Nanobody design against heat shock protein HslJ

The nanobody covered a patch of strands and adjoining loops on HslJ, a heat shock protein from Enterobacteriaceae. This surface mixed polar amides and threonines with methionines and basic side chains.

Target sequence: MSSGKVSVKREQLEHHRFVLESVNGKTVTGPELSFGEDMMVSGKMCNQFTGEGKLSDGELKVKNLAMTRMMCADPQLNALDGTLSELFSKGAQVDLTANQLTLATAETTLMYKLADLAH

Starting nanobody: QVQLAETGGGLVQPGGARTLSCAASESISSIAIMGWYRQAPGKPRELVAEILGNGLPAYGDSLKGRFTISRDNAANTVNLQMNNLAPEDTALYYCNALSARRGKFTDYWGQGTQVTVSS

Modelled complex:
């Protein structure tokens, strides 16, 4: 249903690991995102993070996001810590295909690949 | 108010090992991030290692895999195992806790424990 797509359910995300492939179409290597029990999120950009995910009508927000405070040599990764924090605070639209997770706001599109299928 | 107490400092020879422990006045399971910082004379305080509530660690780049941070829930401590110590590791080591109060993350600090490598 191209115009009435069913919202992603938490059961499709929980207990899966995703690897970031691009930000706004630009290739990125290293960042990850995982969902655990009760939509707890964890992962990394430059820094590792945990937070409490809430999925409602295809929108993901994350509360109580805690990030480590290291500095990476790659300035792209350093900037992505802030980008992710802002995206999680605003709420991102979630789209999930068989092996691709997309998190999008008006400003930012993060495209992840399911880790079980990433070789 | 989270109170932190460091132990395990002292004099150690180059190539030696030492474990620092940080006891917390609250359950460490309720603290979002705990970590170790160090400060050598005349230098800025440096982040050494952090550990998230979910057990994921992060390390400063200068450590070259020589240090390991862990949580010990039975002892209610966060420990820093330091191996292959060198004179550059001589510093006052501080425990840090990042904990939420009224929806705001606040840093809490211990008094520090001195590690001195070689004579």
């Amino acid at each position: 249903m191209s115009s009435g797509k069913v919202s992603v359910k938490r059961e499709q995300l929980e207990h899966h690991r995703f690897v970031l492939e691009s930000v706004n179409g630009k290739t990125v290597t290293g960042p990850e995102l995982s969902f655990g029990e009760d939509m707890m999120v964890s992962g990394k950009m430059c820094n590792q993070f945990t937070g409490e995910g809430k999925l409602s009508d295809g929108e993901l927000k994350v509360k109580n996001l805690a990030m480590t405070r290291m500095m990476c040599a790659d300035p792209q990764l350093n900037a992505l810590d802030g980008t992710l924090s802002e995206l999680f605070s605003k709420g991102a639209q979630v789209d999930l295909t068989a092996n691709q997770l997309t998190l999008a706001t008006a400003e930012t599109t993060l495209m992840y690949k399911l880790a079980d299928l990433a070789h | 108010q989270v109170q932190l107490a460091e132990t395990g400092g002292g004099l150690v020879q180059p190539g030696g090992a030492r474990t620092l422990s940080c006891a917390a006045s609250e359950s460490i399971s309720s603290i979002a991030i705990m970590g170790w910082y160090r400060q050598a004379p005349g230098k800025p305080r440096e982040l050494v290692a952090e550990i998230l509530g979910n057990g994921l660690p992060a390390y400063g780049d200068s450590l070259k895999g020589r240090f390991t941070i862990s949580r010990d829930n039975a002892a209610n401590t966060v420990n820093l195992q330091m191996n292959n110590l060198a004179p550059e590791d001589t510093a006052l080591y501080y425990c840090n806790a990042l904990s939420a109060r009224r929806g705001k993350f606040t840093d809490y600090w211990g008094q520090g424990t001195q590690v001195t490598v070689s004579s």

All structures and outcomes here reflect how a prediction model saw the interface, and none was measured in a laboratory. Residues are numbered sequentially along each chain, not by an antibody scheme. Each trial was made from, and compared with, the best design so far, called the reference.

At the start, the binder's CDR2 lay across target Q48, F49, T50, T68 and M70, while CDR1 met target A66 and M67. Binder residues Y37, L47, E50, N96 and D107 gathered around target R69.

Trial 1, A58D in CDR2, was predicted to be tolerated, with no real gain. Aspartate kept alanine's packing against target T68 and M70 and added a hydrogen bond to T68, which perhaps only repaid the cost of shielding a charge from water. The reference stood.

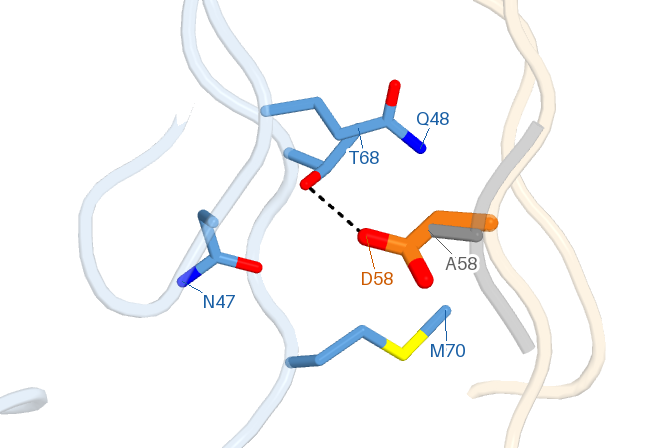
A58D near target Q48, T68 and M70, with the old side chain gray, the new one orange and target residues blue. The close-ups each come from a single predicted structure, whose polar contacts are dashed; some don't hold up in repeat predictions, and the text doesn't count them.

In trial 2, I33G in CDR1 was strongly disfavored by the calculation. Isoleucine had rested against target A66 and M67, and with glycine the binder could not be placed reliably. Lost nonpolar contact and a looser backbone were both plausible causes.

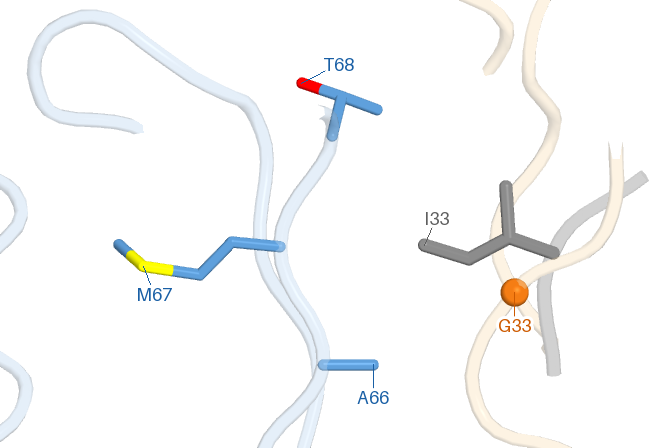
I33G beside target A66, M67 and T68.

Trial 3 introduced A100I in CDR3, and the predicted effect was positive. Alanine had made no consistent contact, whereas isoleucine reached target N64, presumably because its longer side chain filled a gap. This design became the reference.

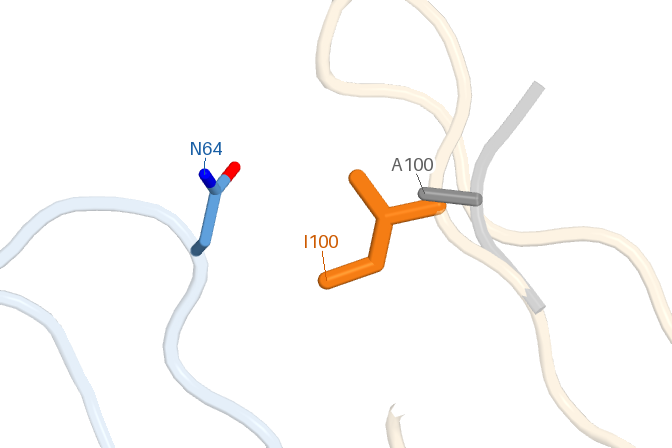
A100I beside target N64.

D107Q in CDR3, trial 4, was computed to be unfavorable. The salt bridge to target R69 became a hydrogen bond, and binder Y37 lost its own bond to that arginine. A neutral amide seemed a poor substitute for a negative charge here.

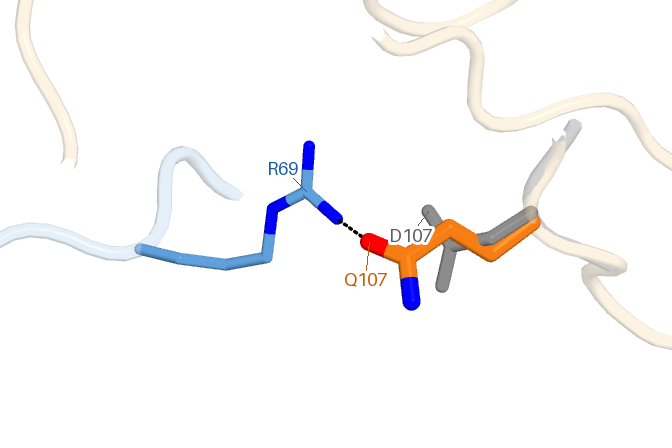
D107Q with target R69.

Trial 5, G103N in CDR3, was predicted to be advantageous. Glycine had only grazed target N64, while asparagine formed hydrogen bonds with it involving the backbone on both sides. The backbone of binder R102 also bonded to N64, although binder L52 slipped off target T50. The loop appeared better anchored, and N103 joined I100 in the reference.

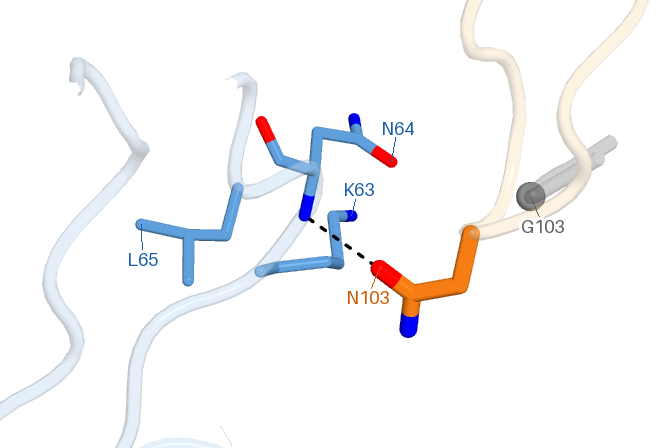
G103N alongside target K63, N64 and L65.

Trial 6 combined G53V, L56P and A58D in CDR2, with a strongly negative predicted effect. V53, like glycine, made no stable contact, P56 still lay against target Q48, and D58 bonded to target T68. Binder N54 lost contact with target T50. These small shifts hardly explained the result, though removing glycine or adding proline may have strained the loop.

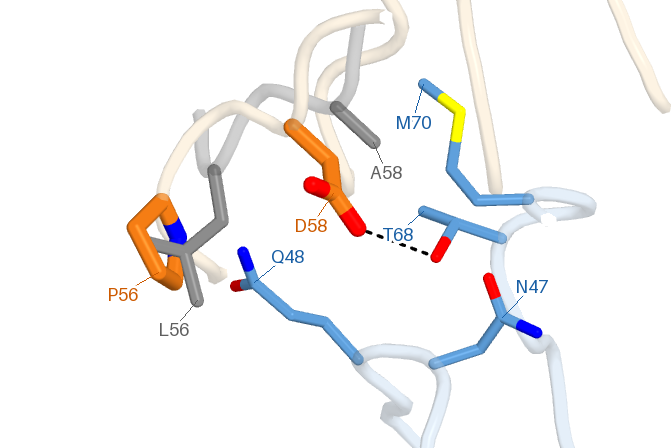
A58D and L56P near target Q48, T68 and M70.

The calculation heavily disfavored trial 7, which made I33W, L52M and D107E, one in each CDR. The original residues had covered target A66 and M67, filled the area around target F49 and T68, and paired with target R69, respectively. The variant had no dependable placement. Tryptophan may have been too bulky, but no single substitution could be blamed.

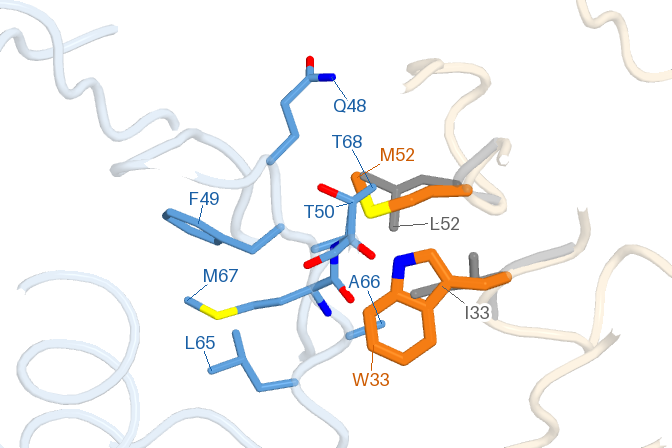
L52M and I33W laid onto the earlier design's pose, near target F49, A66, M67 and T68.

In trial 8, A58H in CDR2 with I100Q and F105M in CDR3 was predicted to be severely damaging. A58 had touched target T68 and M70, I100 had by now covered target N64 and A66, and F105 had skimmed target L65. The new binding arrangement was too uncertain to show what replaced those contacts.

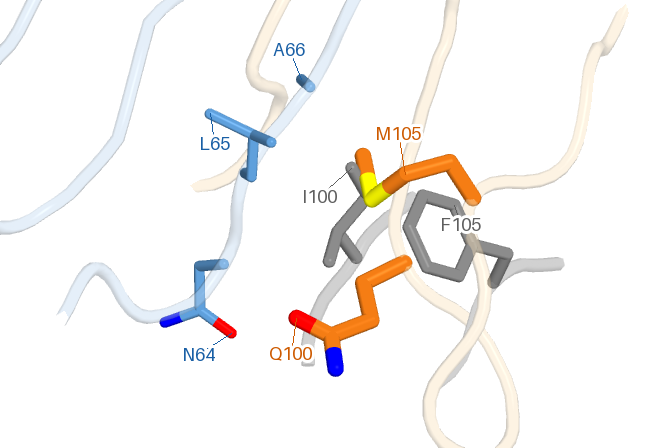
I100Q and F105M near target N64, L65 and A66.

Trial 9 repeated A58D on the updated reference, and the predicted effect was again neutral. Aspartate bonded to target T68 and stayed against T68 and M70, as before. It was not retained.

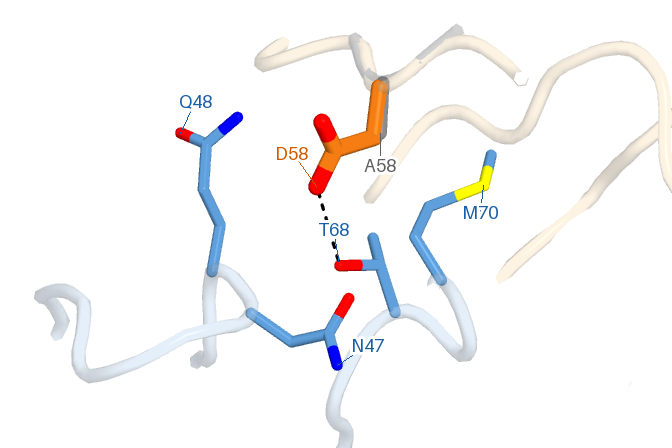
A58D among target N47, Q48, T68 and M70.

Trial 10, I33V with the CDR3 substitutions R102N and K104V, was predicted to be tolerated, leaving the reference unchanged. The shorter V33 scarcely reached target A66 and M67, and binder L47 came away from target R69. N102 preserved the bond to target N64, as suited a contact made through the backbone, and position 104 had no lasting contact either way.

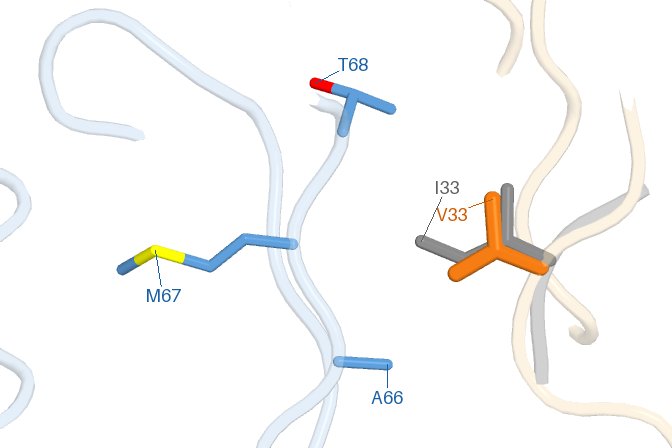
I33V near target A66, M67 and T68.

L52Q in CDR2, trial 11, was computed to be highly unfavorable. Leucine had nestled among target Q48, F49, A66 and T68, and with glutamine no convincing complex emerged. A polar amide probably fitted badly where leucine had supplied a broad nonpolar contact.

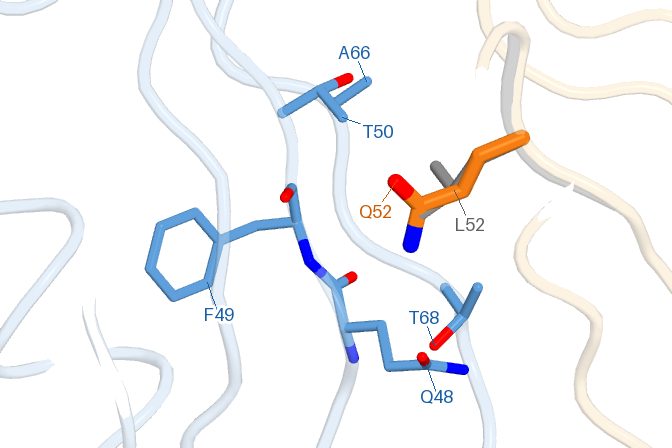
L52Q laid onto the earlier design's pose, among target Q48, F49, T50, A66 and T68.

Trial 12 made L56M in CDR2, with essentially no predicted effect. Methionine leaned on target Q48 as leucine had, suggesting that the exact shape mattered little. The reference kept leucine.

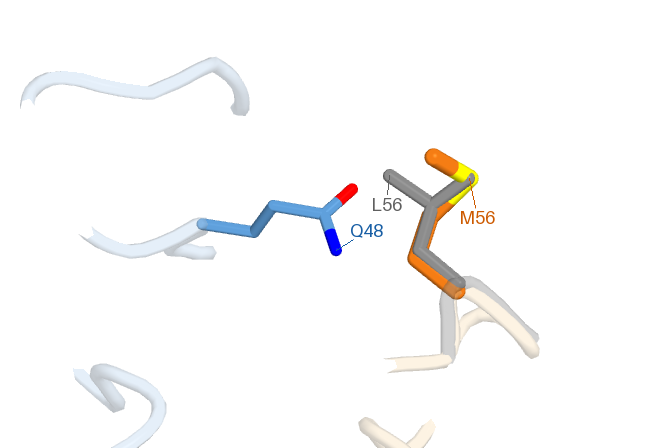
L56M beside target Q48.

In trial 13, I33V alone was disfavored by the calculation. One carbon shorter, valine barely met target A66 and M67. Together with the larger loss for glycine, this suggested that isoleucine's reach mattered. The other substitutions in trial 10 may have compensated, though the contacts did not show how.

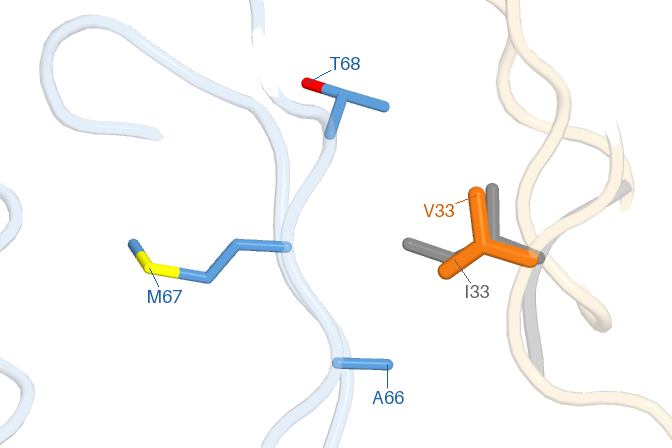
I33V facing target A66, M67 and T68.

Trial 14, N96P at the base of CDR3, was predicted to be very damaging. The hydrogen bond to target R69 disappeared, and renewed contact between binder L52 and target T50 did not offset it. Proline lacks a polar side chain and may also have distorted the backbone.

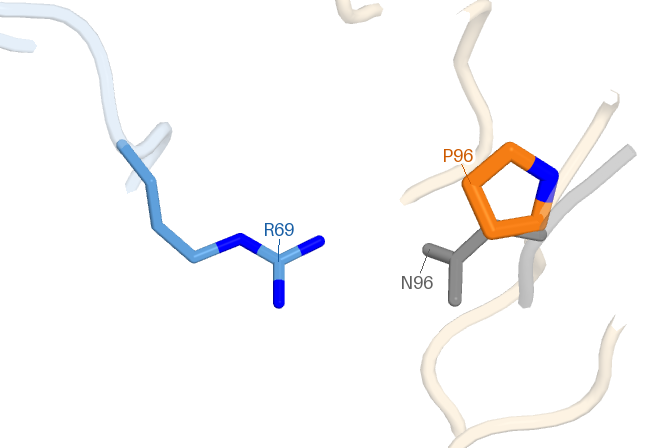
N96P near target R69.

For I100Q in trial 15, the predicted effect was sharply negative. Packing against target N64 and A66 gave way to a hydrogen bond with N64, while binder R102 and N103 lost their backbone bonds to that residue. Binder L47 also left target R69, although binder L52 regained target T50. Isoleucine's nonpolar bulk probably helped hold the neighboring loop in place.

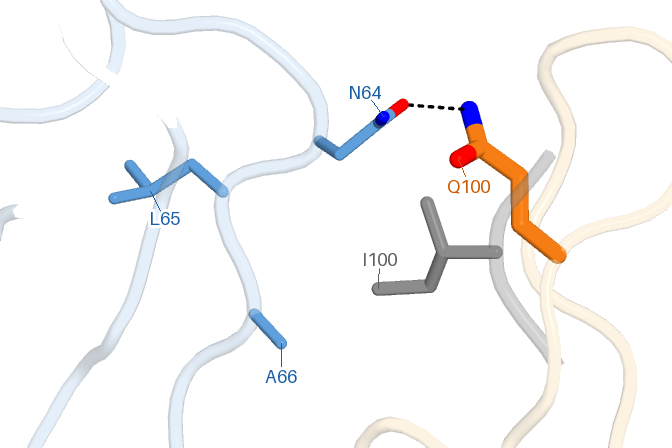
I100Q beside target N64, L65 and A66.

Trial 16, N103Q, was computed to be unfavorable. Glutamine merely brushed target N64, where asparagine had been hydrogen bonded, and the backbone bond from binder R102 went too. The same amide on a longer side chain apparently had the wrong geometry.

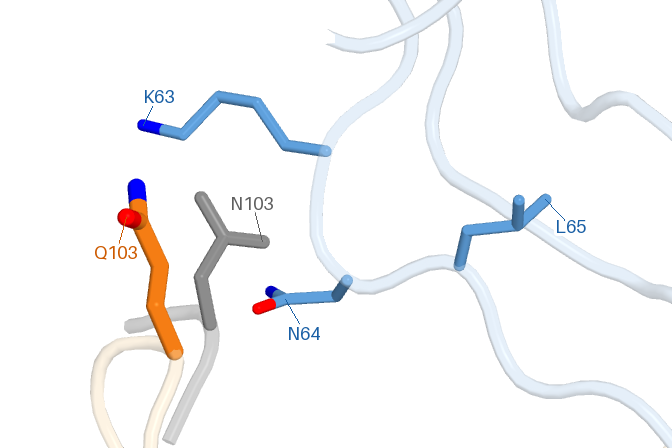
N103Q alongside target K63, N64 and L65.

Trial 17 combined L56N, P57A and A58D in CDR2, and was favored by the calculation. N56 added a hydrogen bond to target Q48 while still lying against it, and A57 preserved proline's backbone bond to the same residue. D58 now bonded to both the side chain and backbone of target Q48, as well as to T68, and binder L52 regained target T50. Since A58D alone had been neutral, its new neighbors may have let it reach Q48, but their contributions were not separated. All three entered the reference.

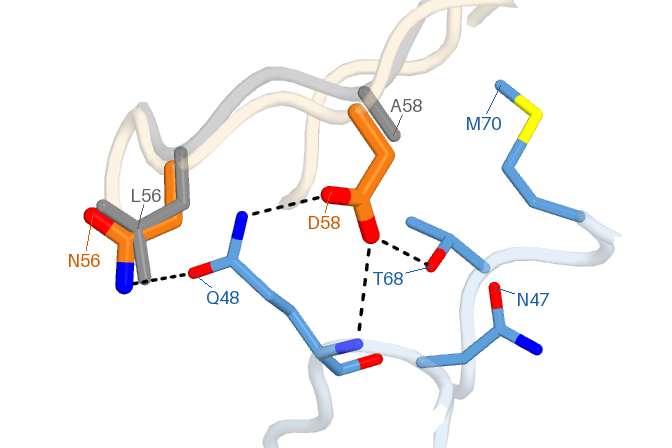
A58D and L56N near target Q48, T68 and M70.

In trial 18, L98R, F105Y and D107N in CDR3 were together predicted to be highly damaging. L98 had lain against target R69, D107 had paired with its charge, and F105 had lightly touched target L65. The variant's position on the target was uncertain. Adding a positive charge near R69 while removing a negative one was a plausible cause.

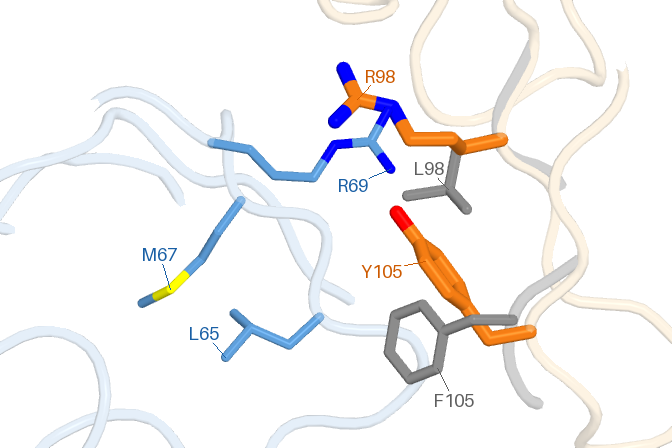
F105Y and L98R laid onto the earlier design's pose, near target L65, M67 and R69.

Trial 19, I100S, had a negative predicted effect. Serine traded isoleucine's packing against target N64 and A66 for a hydrogen bond to N64, and binder R102 lost its backbone bond there. Binder F105 gained contact with both target residues, perhaps explaining why the loss was milder than with glutamine.

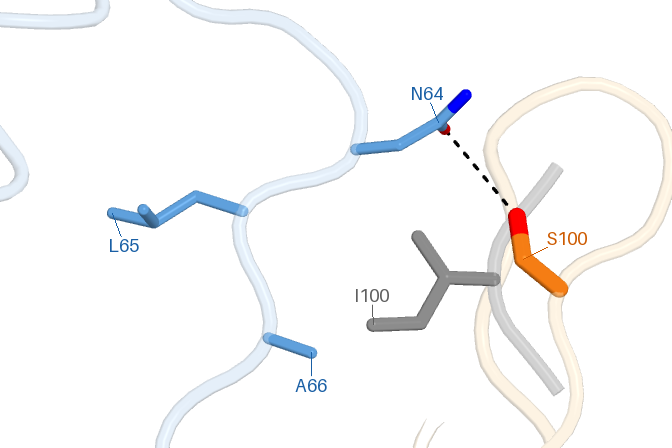
I100S near target N64, L65 and A66.

The best design overall came from trial 17 and carried L56N, P57A, A58D, A100I and G103N. The calculation favored it strongly over the start, and its interface was predicted with confidence.

Final nanobody: QVQLAETGGGLVQPGGARTLSCAASESISSIAIMGWYRQAPGKPRELVAEILGNGNADYGDSLKGRFTISRDNAANTVNLQMNNLAPEDTALYYCNALSIRRNKFTDYWGQGTQVTVSS

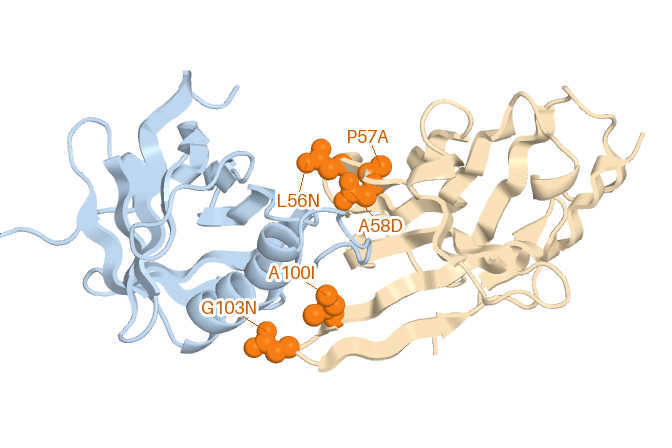
The whole final complex, with the target pale blue, the binder pale orange and side chains that differ from the start as orange spheres.

The predictions favored a binder that surrounded target R69 with acids at positions 50 and 107, hydrogen bonding side chains at 37 and 96, and leucines at 47 and 98, although only 96 and 107 were tested singly. They also favored aliphatic side chains around target A66, supplied by binder I33, L52 and I100. Short polar residues suited the flanks, with binder N103 at target N64, and binder N56 and D58, introduced together with A57, at target Q48.

By the same predictions, the changes to avoid in the binder were shrinking I33, making L52 or I100 polar, neutralizing D107, lengthening N103 and placing proline at 96. An added hydrogen bond was no guarantee of better predicted binding, especially when it came at the cost of nonpolar packing.